# Designing a minibinder against an EfeO-type cupredoxin-like protein

The target is an EfeO-type cupredoxin-like domain-containing protein from Alphaproteobacteria.

Target sequence: MTRRATMCSFPRLRASMLALSLSSALTIAADAAEVTYALTIANGRVPDNMRLIRVKQNDVVKLEWRTDKPLTVHLHGYDIEQELQPGTVTEMTFTARATGRFTVEPHIGRTPSGGHAHGDVLVTIEVYP

Starting binder sequence: MKERLRAFFRRALEKMREFEGGVPEDLRDNFEFLLELAEEEPGFTLENVRASLEMMRDMMEELIEEPEIEAGLREVLREQWEEMREFLEER

A model of the two together, with the target as the first chain:
Amino acid sequence: MTRRATMCSFPRLRASMLALSLSSALTIAADAAEVTYALTIANGRVPDNMRLIRVKQNDVVKLEWRTDKPLTVHLHGYDIEQELQPGTVTEMTFTARATGRFTVEPHIGRTPSGGHAHGDVLVTIEVYP
Amino acid sequence: MKERLRAFFRRALEKMREFEGGVPEDLRDNFEFLLELAEEEPGFTLENVRASLEMMRDMMEELIEEPEIEAGLREVLREQWEEMREFLEER
Repeated sequence: MTRRATMCSFPRLRASMLALSLSSALTIAADAAEVTYALTIANGRVPDNMRLIRVKQNDVVKLEWRTDKPLTVHLHGYDIEQELQPGTVTEMTFTARATGRFTVEPHIGRTPSGGHAHGDVLVTIEVYP
Repeated sequence: MKERLRAFFRRALEKMREFEGGVPEDLRDNFEFLLELAEEEPGFTLENVRASLEMMRDMMEELIEEPEIEAGLREVLREQWEEMREFLEER
């Protein structure tokens, strides 16, 4: 089963406001769904209306990345790194087995002190049971 | 079980506040998120969060082994790690 999930329209709402229990008395079935998000990074940012992604546990999540500059992105928790290049759509795919709140951050090089430099959070992914 | 997990998450967050600068934001955020689920989501069960607990356990194992970790934080994380392992051994 494949579905293209709509971008979250309520970035300032608490996650619990859109809890699955609001729309149904039944627990959502464990069947895997496939959800796809097209994400464009420009000037180190993803558009505000696309920065919070909510999925259900066990969804197969496909992030299709586009970028204006070369960069490496890291999905925390699931520990997936992907190099992105302009002019190419790059797919980052994972099965959301772990519930939680996970960020995708860019690796933008080294600081003058020699440490690893990170840009601002690109997107936040929340995985619900 | 849910009440035991909720109490564990609360206690873990309280202890980690004492070492705020040494606790990775990812680990704290996940304890907070799981506490929210335990309090607010009817679908919260040990089984639904097992994979998240395993991920957090692995994060704590890496932190405990860091040579530069503050000794007090290491002991707190080791205690939390052991409690989490006990939950993960339950069915």

All structures here are models, and every effect on binding is a computed estimate that no experiment has tested.

## 1. A51F

Binder residue A51, in helix 3, rests against the target's A98. What happens when it grows into phenylalanine?

The candidate is predicted to bind worse. The binder docks differently, with F51 against the target's G100, R101 and Y128, probably because the ring cannot fit where the methyl group sat.

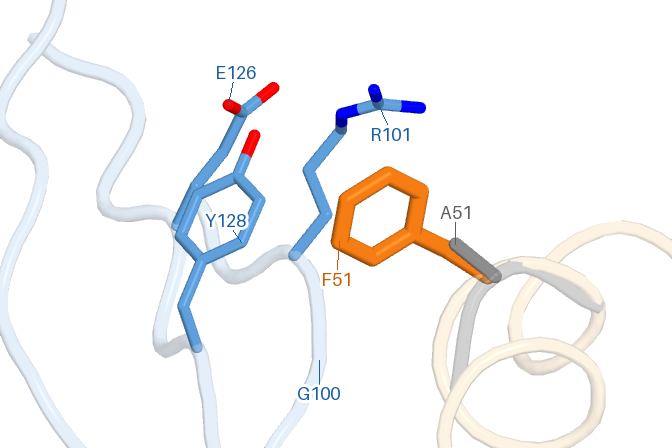
A51F near target G100, R101 and Y128, with the old binder laid onto the new pose (old side chain gray, new orange, target residues blue). Each close-up shows one of several predicted models, with close polar atoms joined by dashes; the text goes by what most predictions agree on, which may be fewer bonds.

## 2. F33S, L37Q, A51P

In the binder's helix 2, F33 covers target strand residues G100, R101, E126, V127 and Y128, while L37 touches Y128 and P129. How does making both polar, with proline replacing A51 beside A98, affect the design?

Computed binding stays about level, and the starting sequence remains the working design. In a shifted pose, S33 only grazes G100 and R101, Q37 hydrogen-bonds to T99, and P51 meets R97 and A98. These new contacts may offset the missing ring.

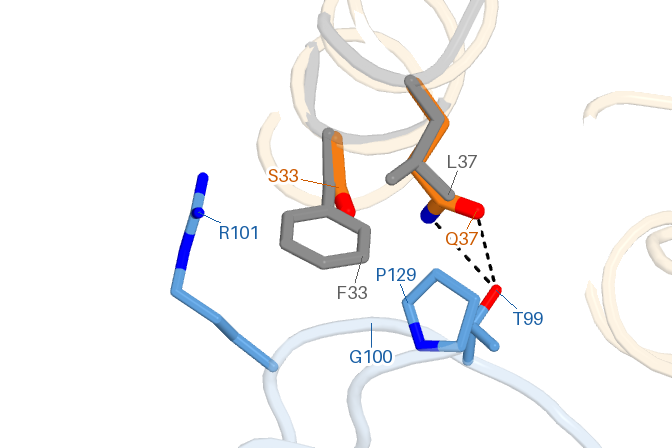
F33S and L37Q near target T99, R101 and P129, with the old binder laid onto the new pose.

## 3. L37Q

What does glutamine do alone, replacing the leucine that lies against the target's Y128 and P129?

This change is predicted to be harmful. Q37 keeps P129 but leaves Y128 and forms no hydrogen bond to T99, so that bond apparently needed the shifted pose. A polar amide is probably a poorer partner than leucine for these two rings.

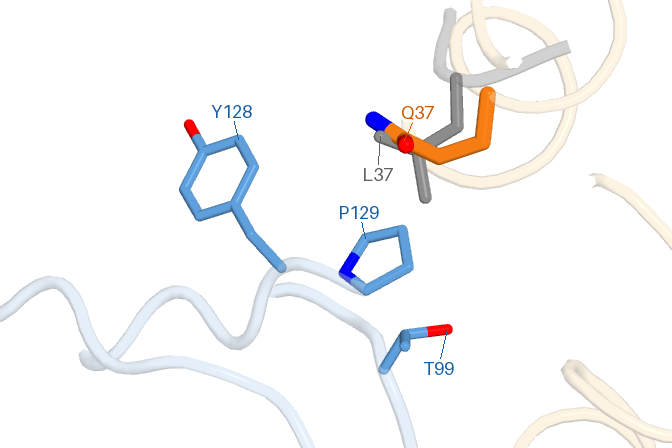
L37Q with target T99, Y128 and P129.

## 4. F33V, L37Y

F33 spans the target's strands, and L37 sits by Y128 and P129. Does it matter if the aromatic ring trades places, with valine at 33 and tyrosine at 37?

The candidate comes out behind in the prediction, and the model cannot place it reliably. Tyrosine one turn along the helix may be unable to cover the surface that valine vacates.

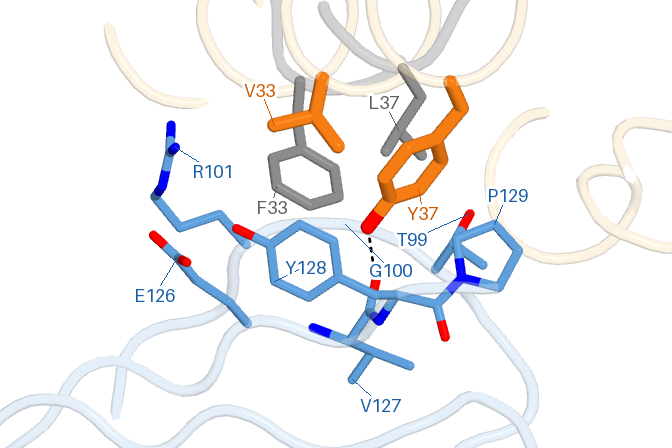
L37Y and F33V near target R101, Y128 and P129.

## 5. N30Y, E40L, S52D

The binder's N30 and S52 hydrogen-bond to the target backbone at R101 and T99 respectively, while E40 has no lasting contact. What follows from tyrosine at 30, leucine at 40 and aspartate at 52?

Computed binding goes down sharply, with no dependable docking. Bulk at 30 or charge at 52 could clash with the backbone, but the three effects cannot be separated.

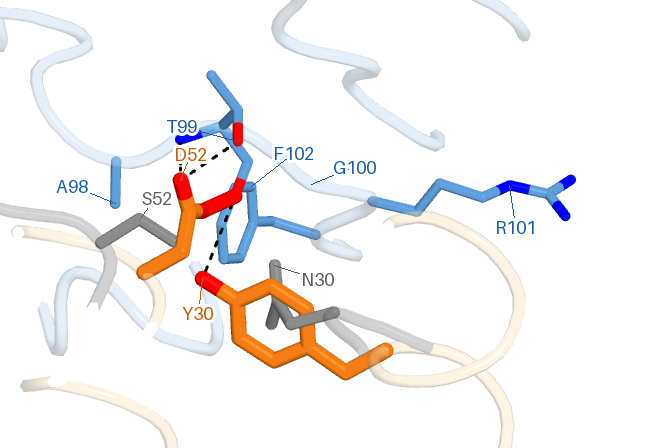
N30Y and S52D near target T99, G100 and R101.

## 6. F33T, E36D, M55F

Beside F33 and its strand contacts, the binder's E36 forms a salt bridge with target R101. M55, in helix 3, touches G77, A98 and F102. How does the design respond to shortening the first two and making the third aromatic?

It is predicted to bind far worse, and its placement is uncertain. Threonine offers less surface, aspartate has less reach, and a rigid ring may crowd G77. Any of these could contribute.

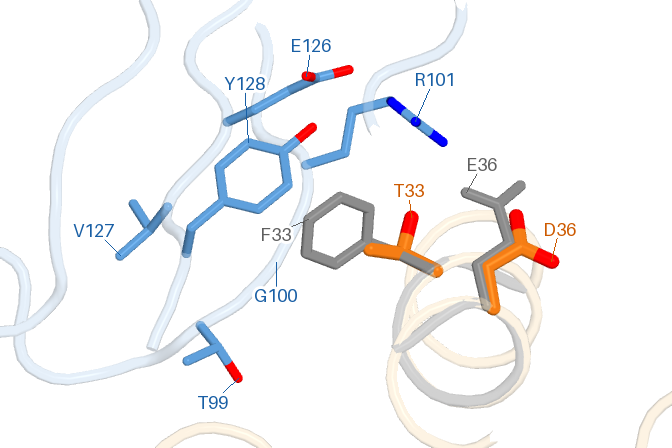
F33T and E36D near target G100, R101 and E126, with the variant laid onto the earlier design's pose.

## 7. N30Q, M55T

N30 bonds to the backbone of target R101, and M55 reaches F102. What if the amide gets longer while methionine becomes threonine?

The pair falls far behind in the prediction, without a trustworthy pose. Glutamine may overshoot its partner, or threonine may be too small and polar for the F102 patch.

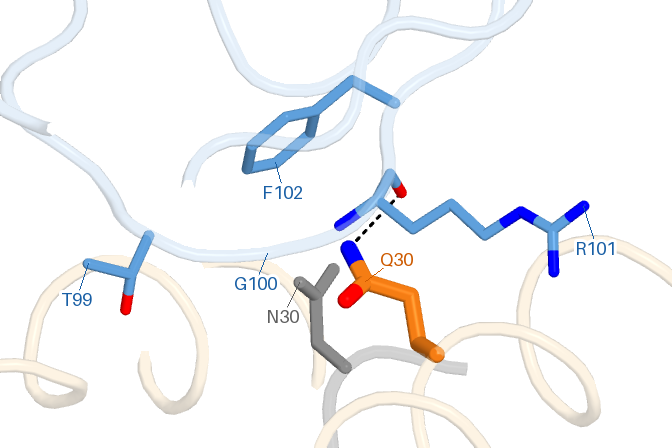
N30Q with target T99, G100, R101 and F102.

## 8. E41I

E41, in a binder loop, only brushes the target's Y128. What would isoleucine do here?

It is predicted to bind better, and E41I enters the working design. I41 settles against P129, and the binder's L34 now touches T99. Proline's nonpolar ring plausibly suits a hydrocarbon neighbor better than a carboxylate, which is costly to strip of water.

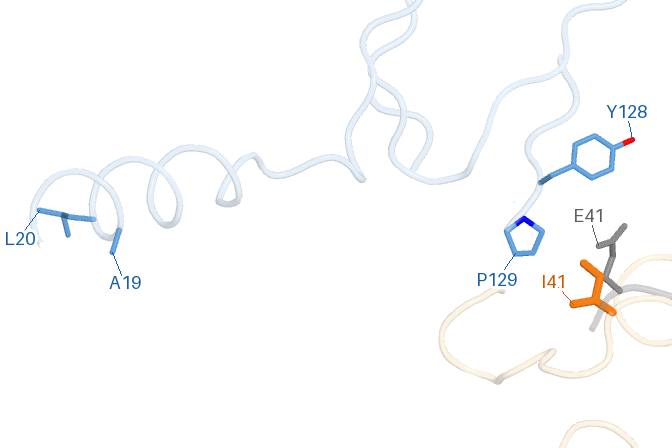
E41I with target A19, L20, Y128 and P129.

## 9. F33H, S52H

In the working design, F33 lies over the target's G100, R101, E126 and Y128, and S52 bonds to both backbone and side chain of T99. How does histidine fare at both positions?

Computed binding drops steeply, and no reliable arrangement emerges. Histidine is more polar than phenylalanine and much larger than serine, so either site could be responsible.

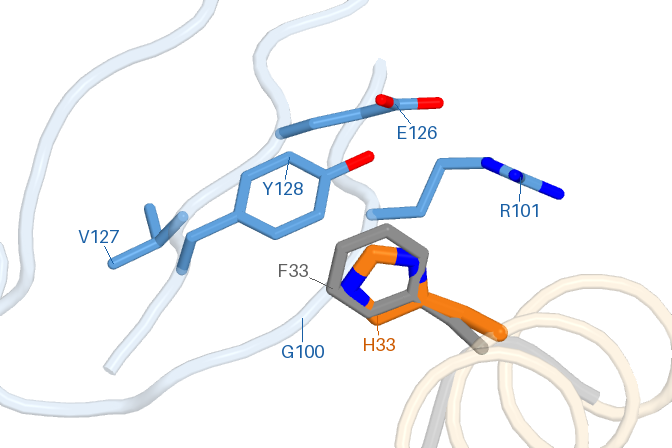
F33H with target G100, R101, E126 and Y128.

## 10. F33M

How does flexible, nonpolar methionine compare with the F33 ring on those same strand residues?

The candidate is predicted to bind worse. M33 touches the same residues, and the binder's E36 regains its salt bridge with R101, although L34 leaves T99. The contacts alone do not settle why, but a flat, rigid ring may fit this surface more closely.

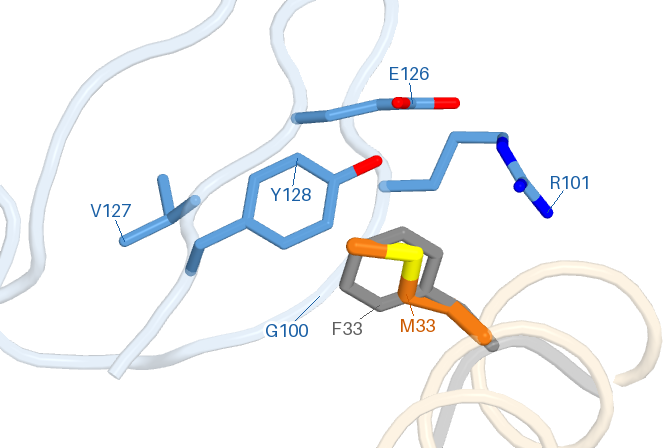
F33M with target G100, R101, E126 and Y128.

## 11. N48D, M55R

The binder's N48 makes backbone hydrogen bonds to target Q57 and T99 and touches P129. M55 now contacts G77, Y78, A98 and F102. What does a charge at each position do?

Together they are predicted to be very harmful, leaving the docking unresolved. One possible cause is burying arginine in a largely nonpolar patch.

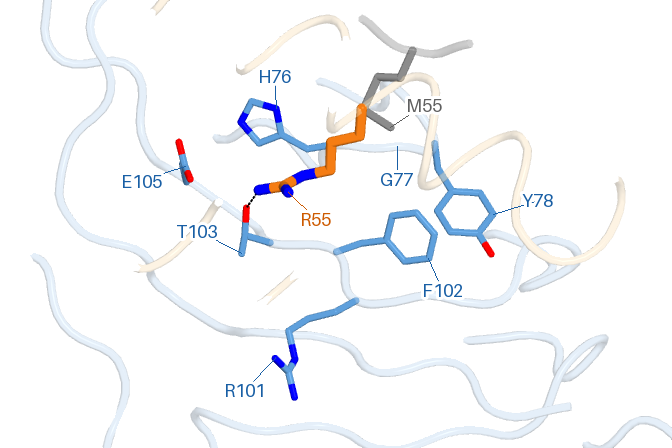
M55R near target G77, Y78 and F102.

## 12. S52Q, M55S, E66Q

S52 bonds to the target's T99, M55 sits by F102, and binder loop residue E66 has no persistent partner. Where do two glutamines and a serine leave the design?

They leave it far behind in the prediction, with no convincing pose. Glutamine may crowd T99, while serine would supply little of methionine's nonpolar surface.

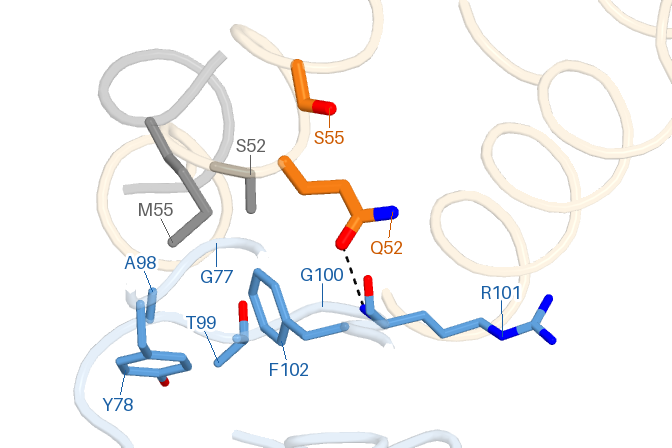
S52Q and M55S near target G77, T99 and F102.

## 13. F33L, V49A

F33 covers the strands, whereas the binder's V49 makes only glancing contact with target T99. What comes of trimming both while keeping them nonpolar?

Computed binding goes down a long way, and the binder's position is unclear. The lost ring is a suspect, given F33M, though V49A might also weaken helix 3's packing.

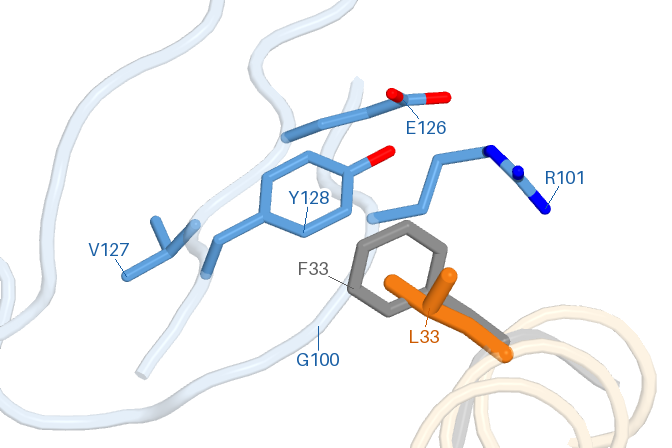
F33L with target G100, R101, E126 and Y128.

## 14. L34H, N48Q

The binder's L34 leans on target T99, while N48 bonds through its backbone to Q57 and T99 and touches P129. What is the effect of histidine at 34 and a longer amide at 48?

The candidate comes out ahead in the prediction, and both changes join the working design. H34 still lies against T99 and adds hydrogen bonds to its backbone and side chain. Q48 keeps Q57 and P129 but not T99, and the binder's D26 loses its bond to H76. Histidine's pairing with threonine is a likely benefit, though neither change is tested alone.

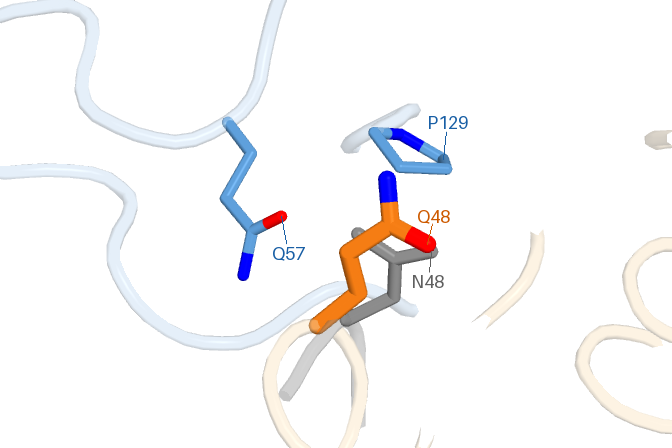
N48Q with target Q57 and P129.

## 15. N30D, Q48L, A51I

N30 bonds to the target's R101 backbone, Q48 meets Q57 and P129, and A51 touches A98. How do aspartate, leucine and isoleucine perform in their places?

The trio is predicted to bind much worse. D30 keeps its bond and L48 retains Q57, but the pose shifts as I51 meets R97 and A98. Contacts from 48 to P129, L37 to Y128 and M55 to F102 disappear. As with A51F, bulk at 51 may displace the binder.

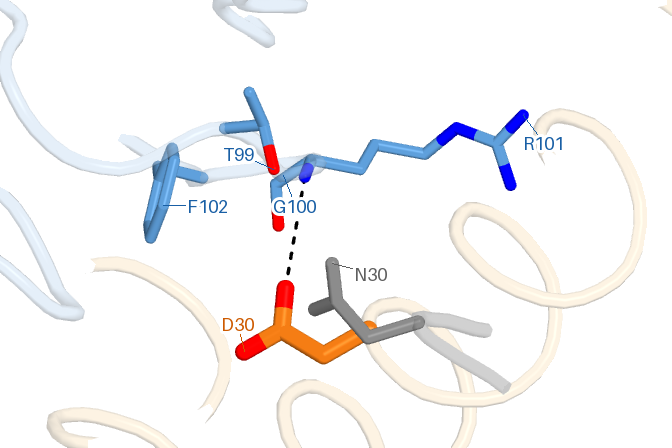
N30D with target T99, G100, R101 and F102.

## 16. D26V, F33H

The binder's D26 now just skims target H76, while F33 spans G100, R101 and E126 through Y128. What do valine and histidine make of these sites?

Computed binding falls heavily. Yet V26 rests against H76, and H33 hydrogen-bonds to R101 while keeping every neighbor except V127. The contacts do not explain so large a drop, although burying a polar ring may cost more than its bond returns.

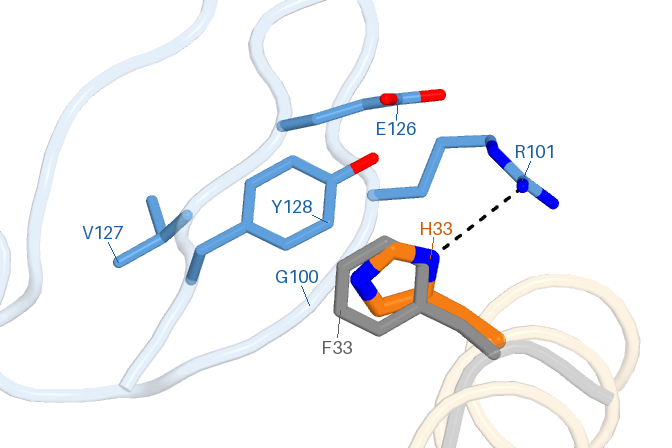
F33H with target G100, R101, E126 and V127.

## 17. F33L, A51Y

F33 lies across the target's strands and A51 beside A98. What happens with leucine at the first site and an aromatic ring at the second?

The combination is predicted to be strongly harmful, and no pose is well supported. It may compound two earlier problems, a poorer fit at 33 and crowding at 51.

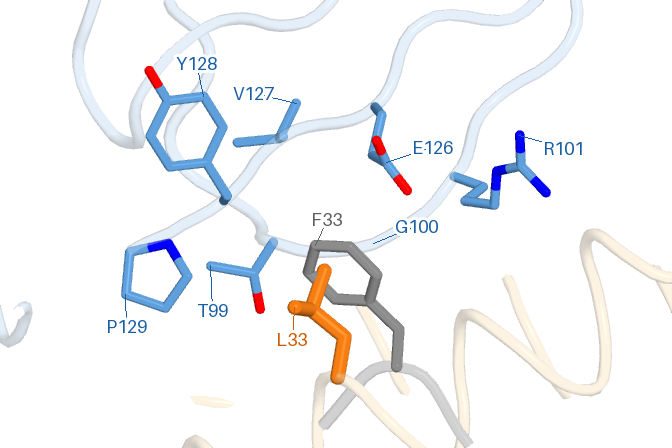
F33L near target G100, R101, E126 and Y128.

## 18. F44I, S52A, M55I

Binder loop residue F44 has no stable target contact, S52 hydrogen-bonds to T99, and M55 touches G77, Y78, A98 and F102. How do isoleucine, alanine and isoleucine compare?

Computed binding goes up, and all three changes are kept. A52 nestles against T99, I55 holds G77 and F102, and I44 stays off the target. F33 loses V127 and L37 loses Y128. Compact nonpolar side chains may seat helix 3 better, with H34 available to satisfy T99's polar groups, but no single change can take the credit.

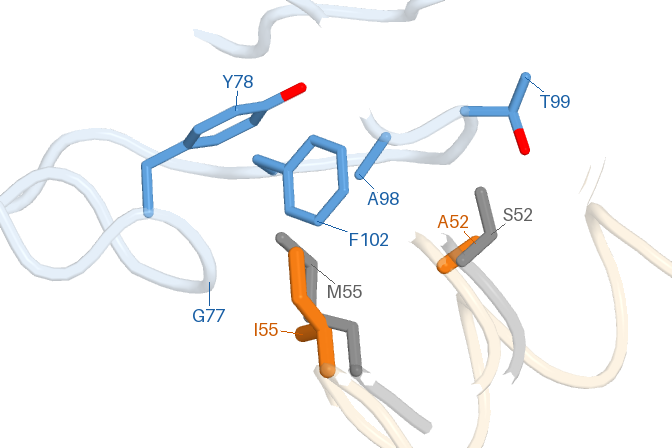
M55I and S52A near target G77, T99 and F102.

## What this target wants

The best design carries L34H, E41I, F44I, N48Q, S52A and M55I. It is predicted to bind far better than the start, with a confidently modeled interface.

Final binder sequence: MKERLRAFFRRALEKMREFEGGVPEDLRDNFEFHLELAEEIPGITLEQVRAALEIMRDMMEELIEEPEIEAGLREVLREQWEEMREFLEER

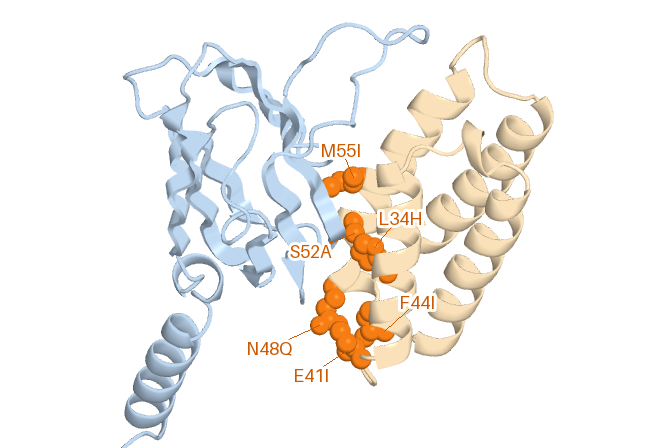
The whole final complex, with the target pale blue, the binder pale orange and side chains that differ from the start as orange spheres.

On helix 2, the predictions favor phenylalanine at binder position 33, over the target's G100, R101, E126 and Y128. No candidate replacing it comes out ahead, and only one, in a shifted pose, draws level. They also favor N30 bonding to the R101 backbone and H34 bonding to T99, though neither is tested alone. Target P129 appears to want nonpolar neighbors, L37 and I41, each supported by a single change.

On helix 3, the favored combination is Q48 beside the target's Q57 and P129, small residues at 51 and 52 against A98 and T99, and isoleucine at 55 against G77 and F102.

The predictions argue against bulk at 51 and against making 37 polar on its own. Large or charged residues at 52, and polar, charged or aromatic ones at 55, also look unfavorable, although that evidence comes entirely from combined changes.